The target was an N-acetyltransferase from Gammaproteobacteria.

Target sequence: QKLVFIYNNENCVAIGALKTPADSYKTKVFNAAGVKDKLTTYHFEIGYIYATVSGVGNQLMEGVIEASGESAIFATTRNSNAVMQYLLPKFGLNKLGKSYKNDSGKYLLGLFGSET

Starting nanobody, numbered sequentially along the chain: EVQLVESGGGLVQPGRSLTLSCAASGFTFSKSYMGWYRQAPGKQRELVAAIVNTYIKYADSVKGRFTISRDNAKNSIYLQMNSLRPEDTALYYCARRNFRENPGSIVWGQGTQVTVSS

Structure prediction before any mutation:
């Protein structure tokens, strides 16, 4: 797991992560989105761990992109999450496949991946 | 060891253009967070432009006039500065920000002086 630290001046105000998802979870997500053929292309998932302030989304995305190095990364977010629906494509993560239901069937998710 | 070497500074008249270059070594350059900062006499160092992968941001004072670019094959970033004004006079620094290590981990170049004067 790679941690990303966001500062306001010298104060850390947010922490994000690139994580290695469990194989079973990753397979389920890529299969649900209909893009199982892309499973081995993406190595890390974007994680959000901690923030003490609002409005740090751009910096968190800058940091996770930097931390990804040569690796392709992915994220999932609800269709209803307008902030992430805007931020992910802004930083080059585009929707992969189709929206899919969460485990309980209550809401839709999208899978987003960096260009390769 | 991270090294950043700026070049391209000089004395220019208002309205003219200048291109700054920064050669980087000692880290994985692709997708790195690279930026140009500047510091005028008596002022705090400020961000001018930054690039991470293909995402770019600019200080409001330079939008439309300055362009940052990156060449991963040459491990370099550039700052094209057009329509230069006296208030752009500053020491310009190339910088690399590491979000993964040690809080506050910004590596600075030596700086290159840009002076805009009649």
């Amino acid at each position: 797991q790679k941690l990303v630290f966001i500062y306001n001046n010298e104060n850390c105000v947010a922490i994000g992560a690139l994580k290695t998802p469990a194989d079973s979870y990753k397979t389920k997500v890529f299969n649900a989105a209909g893009v199982k053929d892309k499973l081995t292309t993406y190595h890390f998932e974007i994680g959000y761990i901690y923030a003490t302030v609002s409005g740090v989304g751009n910096q968190l995305m800058e940091g996770v992109i930097e931390a990804s190095g040569e690796s392709a990364i992915f994220a999932t977010t609800r269709n209803s999450n307008a902030v992430m629906q805007y931020l992910l494509p802004k930083f080059g993560l585009n929707k992969l496949g189709k929206s899919y239901k969460n485990d309980s069937g209550k809401y839709l998710l999208g899978l987003f991946g960096s260009e390769t | 060891e991270v090294q950043l070497v700026e070049s391209g500074g000089g004395l220019v008249q208002p309205g003219r253009s200048l291109t700054l270059s920064c050669a980087a070594s000692g880290f994985t350059f692709s997708k790195s967070y690279m930026g140009w900062y500047r510091q005028a006499p008596g002022k705090q160092r400020e961000l001018v432009a930054a690039i991470v992968n293909t995402y770019i941001k600019y200080a409001d004072s330079v939008k439309g006039r300055f362009t940052i670019s990156r060449d991963n094959a040459k491990n370099s970033i550039y700052l094209q500065m057009n329509s230069l004004r006296p208030e752009d006079t500053a020491l310009y620094y190339c910088a690399r920000r590491n979000f993964r290590e040690n809080p506050g981990s910004i590596v600075w170049g030596q700086g290159t002086q840009v002076t805009v004067s009649s």

All structures and outcomes here were computed rather than measured, so real binding may differ.

## Variant 1: Val52Ile, Lys57Tyr, Glu101Arg

The binder changes Val52Ile, Lys57Tyr and Glu101Arg gave far looser predicted binding than the start. Val52 had rested against the target's Glu62, Ile65 and Glu66, Lys57 had formed a salt bridge with that same Glu62, and Glu101 had lacked a steady partner. The variant could not be placed reliably. Losing the charge pair may have hurt, but the three changes could not be separated.

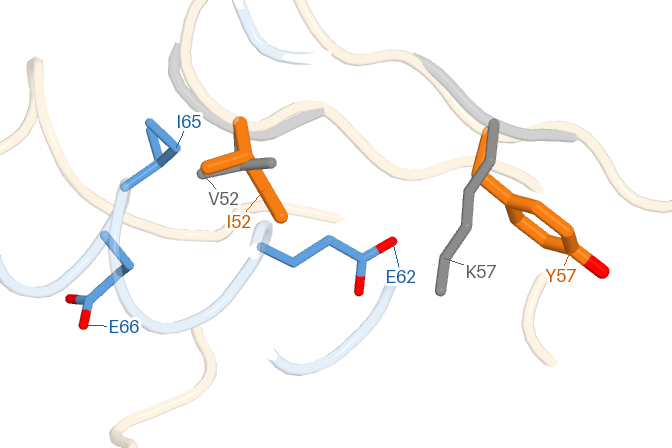
Val52Ile and Lys57Tyr laid onto the earlier pose, with old side chains gray, new ones orange, and target Glu62, Ile65 and Glu66 blue. Dashes in these pictures mark polar contacts in a single prediction; the discussion ignores those that don't recur across predictions.

## Variant 2: Lys31Asp

Consider Lys31Asp, which was predicted to worsen binding. The binder's Lys31, in CDR1, had hydrogen-bonded to the backbone of target Gly69 and Ser71. With aspartate the pose became uncertain, perhaps because its negative charge sat poorly near the target's Glu66 and Glu70.

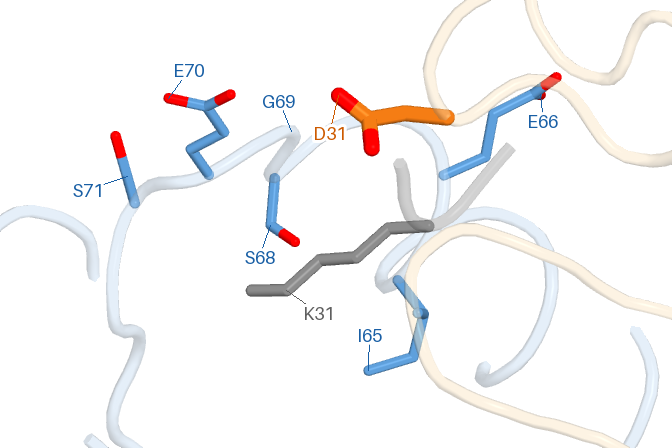
Lys31Asp beside target Glu66, Gly69, Glu70 and Ser71.

## Variant 3: Phe99His

Against the target, Phe99His made for a far worse predicted binder. Phe99, in CDR3, had nestled among target Val4, Ile6, Glu62, Gly63 and Glu66, with a backbone-to-backbone hydrogen bond to target Phe5. Histidine yielded no dependable pose, suggesting that a smaller, more polar ring could not fill this spot between strand and helix.

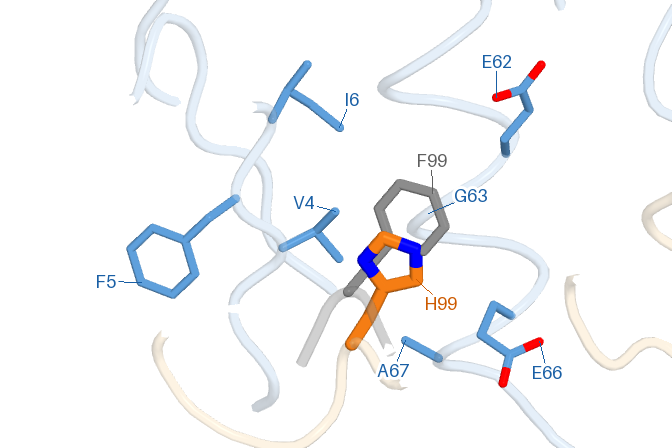
Phe99His among target Val4, Phe5, Ile6, Glu62, Gly63 and Glu66.

## Variant 4: Ser30Asn, Phe99Asn

Ser30Asn with Phe99Asn came out far looser in the prediction than the start, still the best design so far. The binder's Ser30 had hydrogen-bonded to target Glu70, and Phe99 had spanned strand and helix. No trustworthy pose emerged. Losing the ring was the likelier cause, although Ser30Asn was never tried alone.

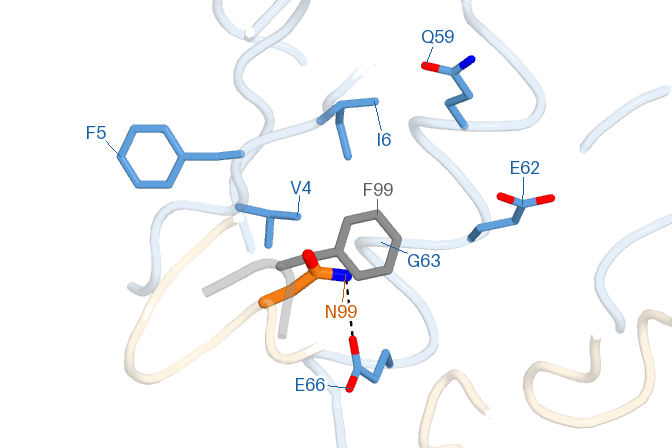
Phe99Asn among target Val4, Phe5, Ile6, Glu62 and Glu66.

## Variant 5: Val52His, Gly104Tyr

Next came Val52His and Gly104Tyr, which sharply weakened modelled binding. The binder's small, nonpolar Val52 had lain against the target helix, whereas Gly104 had made no lasting contact. Histidine may have crowded the helix, or tyrosine may have distorted CDR3; the pose was too uncertain to tell.

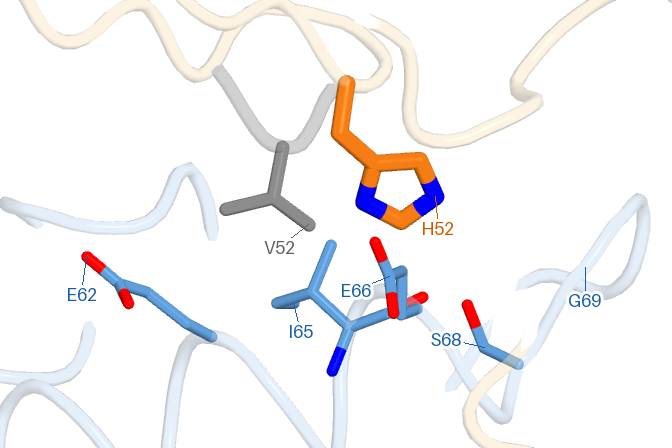
Val52His beside target Glu62, Ile65 and Glu66.

## Variant 6: Asn98Ser

Asn98Ser made for an essentially unchanged binder in the prediction. Both side chains only grazed target Glu66. The binder's Arg100 no longer sat close to the like-charged target Lys2, but this brought no clear benefit, and the change was not kept.

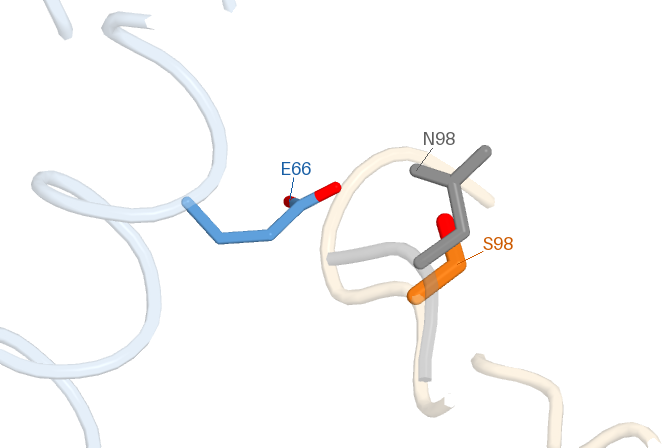
Asn98Ser beside target Glu66.

## Variant 7: Arg97Tyr, Asn98His, Pro103Ile

Arg97Tyr, Asn98His and Pro103Ile gave a variant expected to bind far more loosely than the start. The binder's Arg97 and Asn98 had only brushed the target, while Pro103 had leaned on target Tyr7. The variant found no convincing position, possibly because CDR3 had lost the shape that presented Phe99.

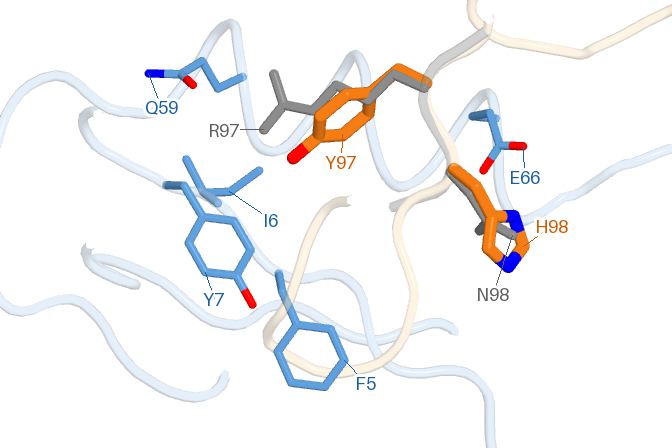
Arg97Tyr and Asn98His laid onto the earlier pose, near target Ile6, Tyr7, Gln59 and Glu66.

## Variant 8: Lys31Thr, Val52Lys

Take Lys31Thr and Val52Lys, which greatly worsened predicted binding. They replaced the binder's link to the backbone of target Gly69 and Ser71 and its compact contact with the helix. The new pose was unreliable. Despite the nearby target glutamates, lysine may have been too long for the valine's place.

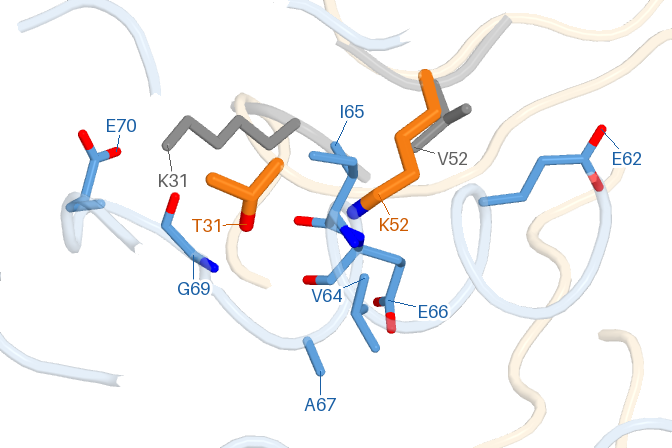
Val52Lys and Lys31Thr laid onto the earlier pose, near target Glu62, Ile65, Glu66 and Gly69.

## Variant 9: Tyr55Thr, Arg96Lys

Against the target, Tyr55Thr and Arg96Lys made for a better predicted binder, and both were carried forward. Tyr55 had lain against target Glu62, Lys90 and Phe91; threonine kept the latter two contacts and added a hydrogen bond to the Lys90 backbone. The binder's Lys96 only skimmed target Glu66, giving up arginine's salt bridge.

Elsewhere, the binder's Tyr33 gained a backbone hydrogen bond to target Glu66, and Arg100 bonded to the backbone of target Leu3 and traded its like-charge encounter with target Lys2 for packing. These gains may have outweighed the losses, which included binder contacts from Lys31 to target Ser71 and Val52 to target Glu66. Neither change could be credited alone.

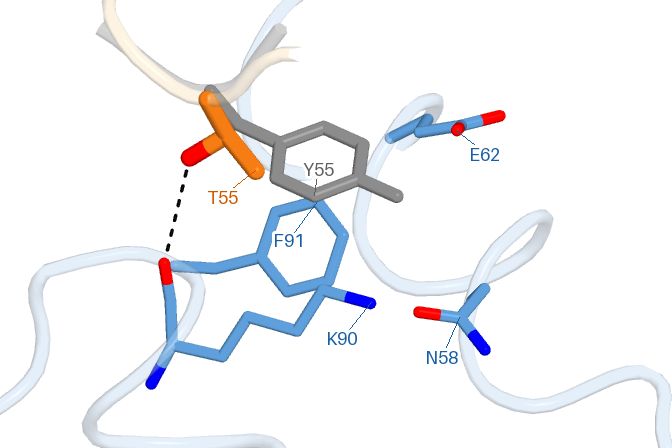
Tyr55Thr beside target Glu62, Lys90 and Phe91.

## Variant 10: Phe99Asn, Pro103Ile

With Phe99Asn and Pro103Ile, computed binding was far looser than for variant 9. Both original residues had held the target strand, Phe99 at Val4 through Ile6 and Pro103 at Phe5 and Tyr7. As with the earlier replacements of Phe99, no reliable pose remained.

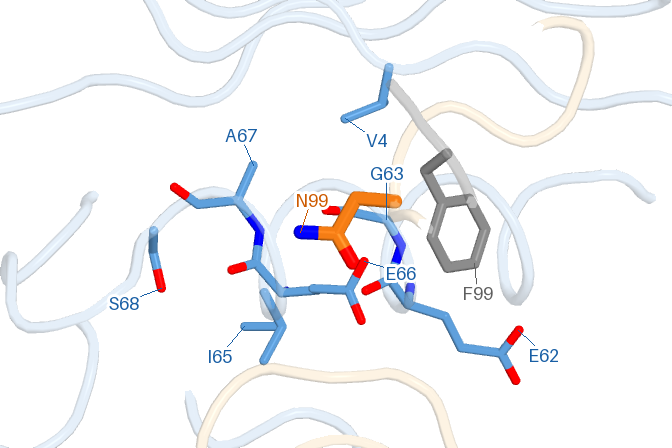
Phe99Asn laid onto the earlier pose, near target Val4, Glu62, Gly63 and Glu66.

## Variant 11: Arg97Lys

Consider Arg97Lys, which improved predicted binding and joined the best design so far. Arginine had hydrogen-bonded to target Gln59, whereas lysine kept the positive charge but made only glancing contact with target Gln59 and Glu66. The contacts did not explain the gain.

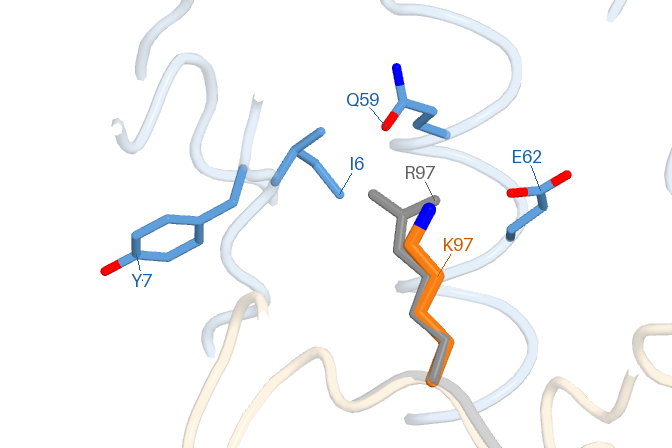
Arg97Lys near target Ile6, Tyr7, Gln59 and Glu62.

## Variant 12: Lys31Ser, Ser32Lys, Thr55Tyr

Together, Lys31Ser, Ser32Lys and Thr55Tyr made for a better modelled binder than variant 11, and all three were kept. Ser31 gave up lysine's hydrogen bond to target Gly69. Lys32 rested on target Glu66 as serine had, now putting a positive charge near that acid. The restored Tyr55 lay against target Lys90 and Phe91, without threonine's hydrogen bond.

Nearby, the binder's Val52 regained target Glu66 while leaving Phe91, and Asn53 gained hydrogen bonds to target Ser68 and the Ile65 backbone. A better seating of CDR2 may explain the result, though no single change was isolated.

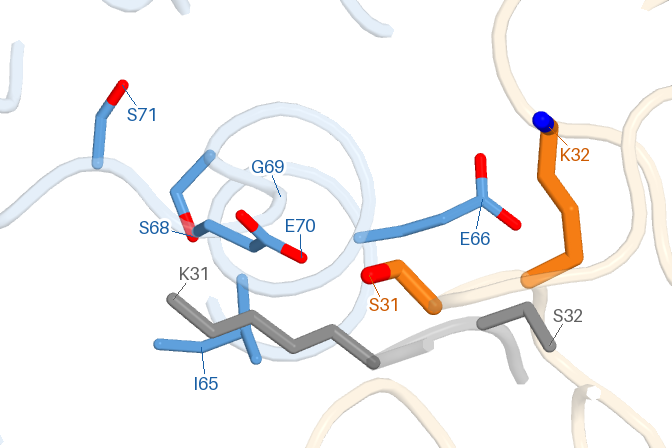
Lys31Ser and Ser32Lys beside target Glu66, Gly69 and Glu70.

## Variant 13: Lys57Leu

Lys57Leu left predicted binding far looser than in the best design so far. Leucine touched target Glu62 and Phe91 but could not replace lysine's salt bridge to Glu62, and the binder's Asn53 lost its hold on target Ile65 and Ser68. A new bridge from binder Lys97 to that glutamate did not compensate, suggesting that the charge's position mattered.

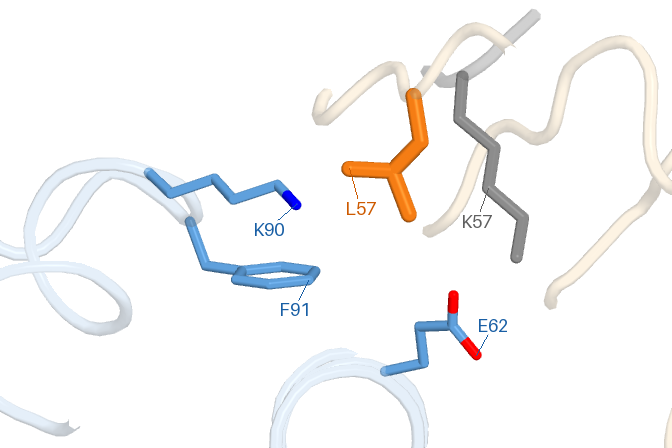
Lys57Leu beside target Glu62, Lys90 and Phe91.

## Variant 14: Asn53Val, Lys97Asp

Then came Asn53Val and Lys97Asp, which were expected to worsen binding greatly. Asn53 had hydrogen-bonded to target Ser68 and the backbone of Ile65 and Gly69, something valine's side chain cannot do. Aspartate put a negative charge where Lys97 had brushed target Gln59, Glu62 and Glu66. Either could explain why the variant had no settled pose.

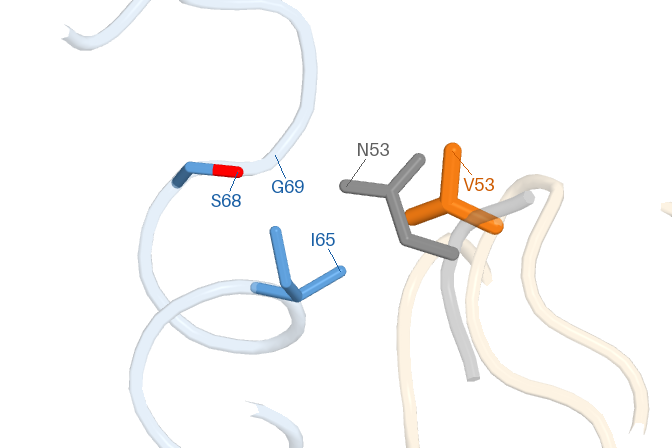
Asn53Val laid onto the earlier pose, near target Ile65, Ser68 and Gly69.

## Variant 15: Glu101Pro, Asn102Tyr, Gly104Ser

Against the target, Glu101Pro, Asn102Tyr and Gly104Ser made for a much poorer predicted binder, with no credible pose. The old contacts offered little explanation: Gly104 had grazed target Tyr7, and the other two had lacked steady partners. Adding proline and removing glycine may have restricted the shapes open to CDR3.

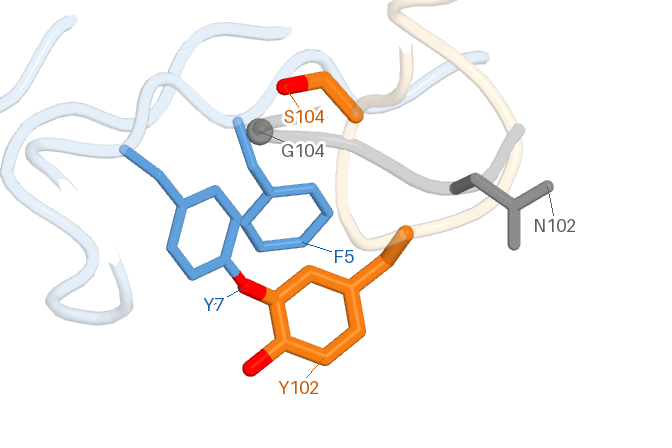
Gly104Ser and Asn102Tyr near target Phe5 and Tyr7.

## Variant 16: Tyr55Arg

Tyr55Arg gave looser computed binding than variant 12. Arginine stayed against target Phe91 but exchanged packing on target Lys90 for a hydrogen bond to its backbone, while the binder's Val52 lost contact with target Glu62. The long, flexible side chain may have supported local packing less well.

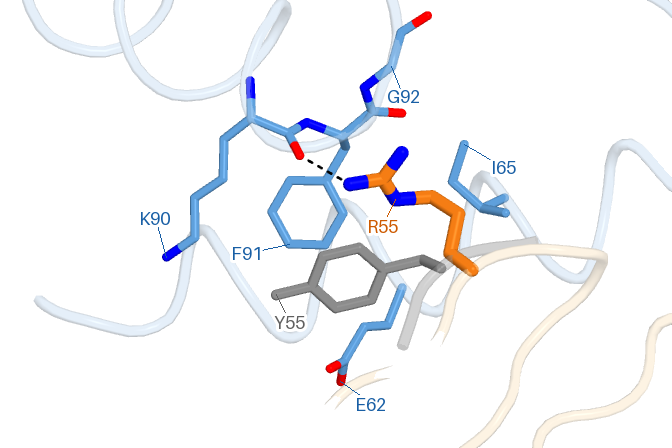
Tyr55Arg beside target Glu62, Lys90 and Phe91.

## Variant 17: Ser31Ala, Tyr55Arg

Take Ser31Ala with Tyr55Arg, which weakened predicted binding relative to variant 12. Alanine, like serine, scarcely met target Glu66 and Gly69, and arginine again traded packing on target Lys90 for a backbone hydrogen bond. Tyr55Arg alone had done similarly, so alanine probably mattered little.

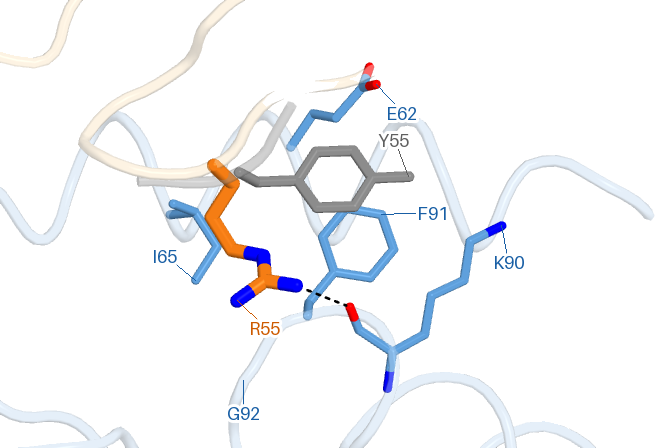
Tyr55Arg near target Ile65, Lys90, Phe91 and Gly92.

## What the predictions favored

The best design overall was variant 12, predicted to bind far better than the start, with a confidently modelled interface. It carried Lys31Ser, Ser32Lys, Arg96Lys and Arg97Lys, with position 55 back at tyrosine.

Final sequence: EVQLVESGGGLVQPGRSLTLSCAASGFTFSSKYMGWYRQAPGKQRELVAAIVNTYIKYADSVKGRFTISRDNAKNSIYLQMNSLRPEDTALYYCAKKNFRENPGSIVWGQGTQVTVSS

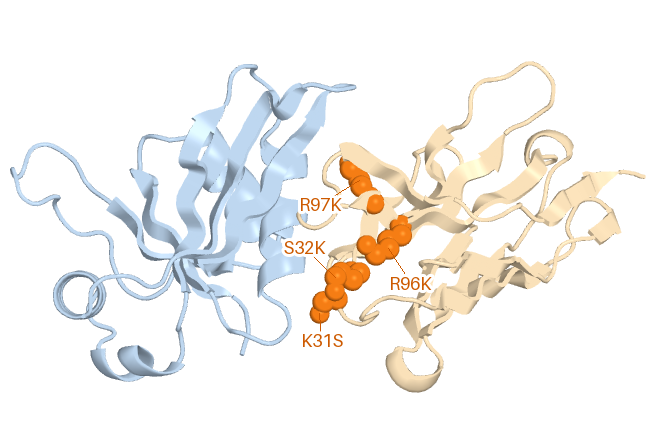
The final complex, with the target pale blue, the binder pale orange and side chains that differ from the start as orange spheres.

In CDR3, the predictions favored a nonpolar aromatic ring at binder position 99, between the target's strand and helix, with Arg100 and Pro103 lining the strand. In CDR2, they favored compact Val52 against the helix, hydrogen-bonding Asn53 at its end, and positively charged Lys57 facing target Glu62. Against target Lys90 and Phe91, binder position 55 did better with tyrosine than arginine, although threonine also appeared in an improved variant. In CDR1, Lys32 and Tyr33 met target Glu66. At the fringe, binder position 97 did better with lysine than arginine.

The predictions argued against polar replacements for the binder's Phe99, removing the charge at 57, and placing an acid at 31. Less certainly, because those changes came in groups, they also disfavored larger residues at 52 and rewriting several CDR3 positions at once, even ones that hardly touched the target.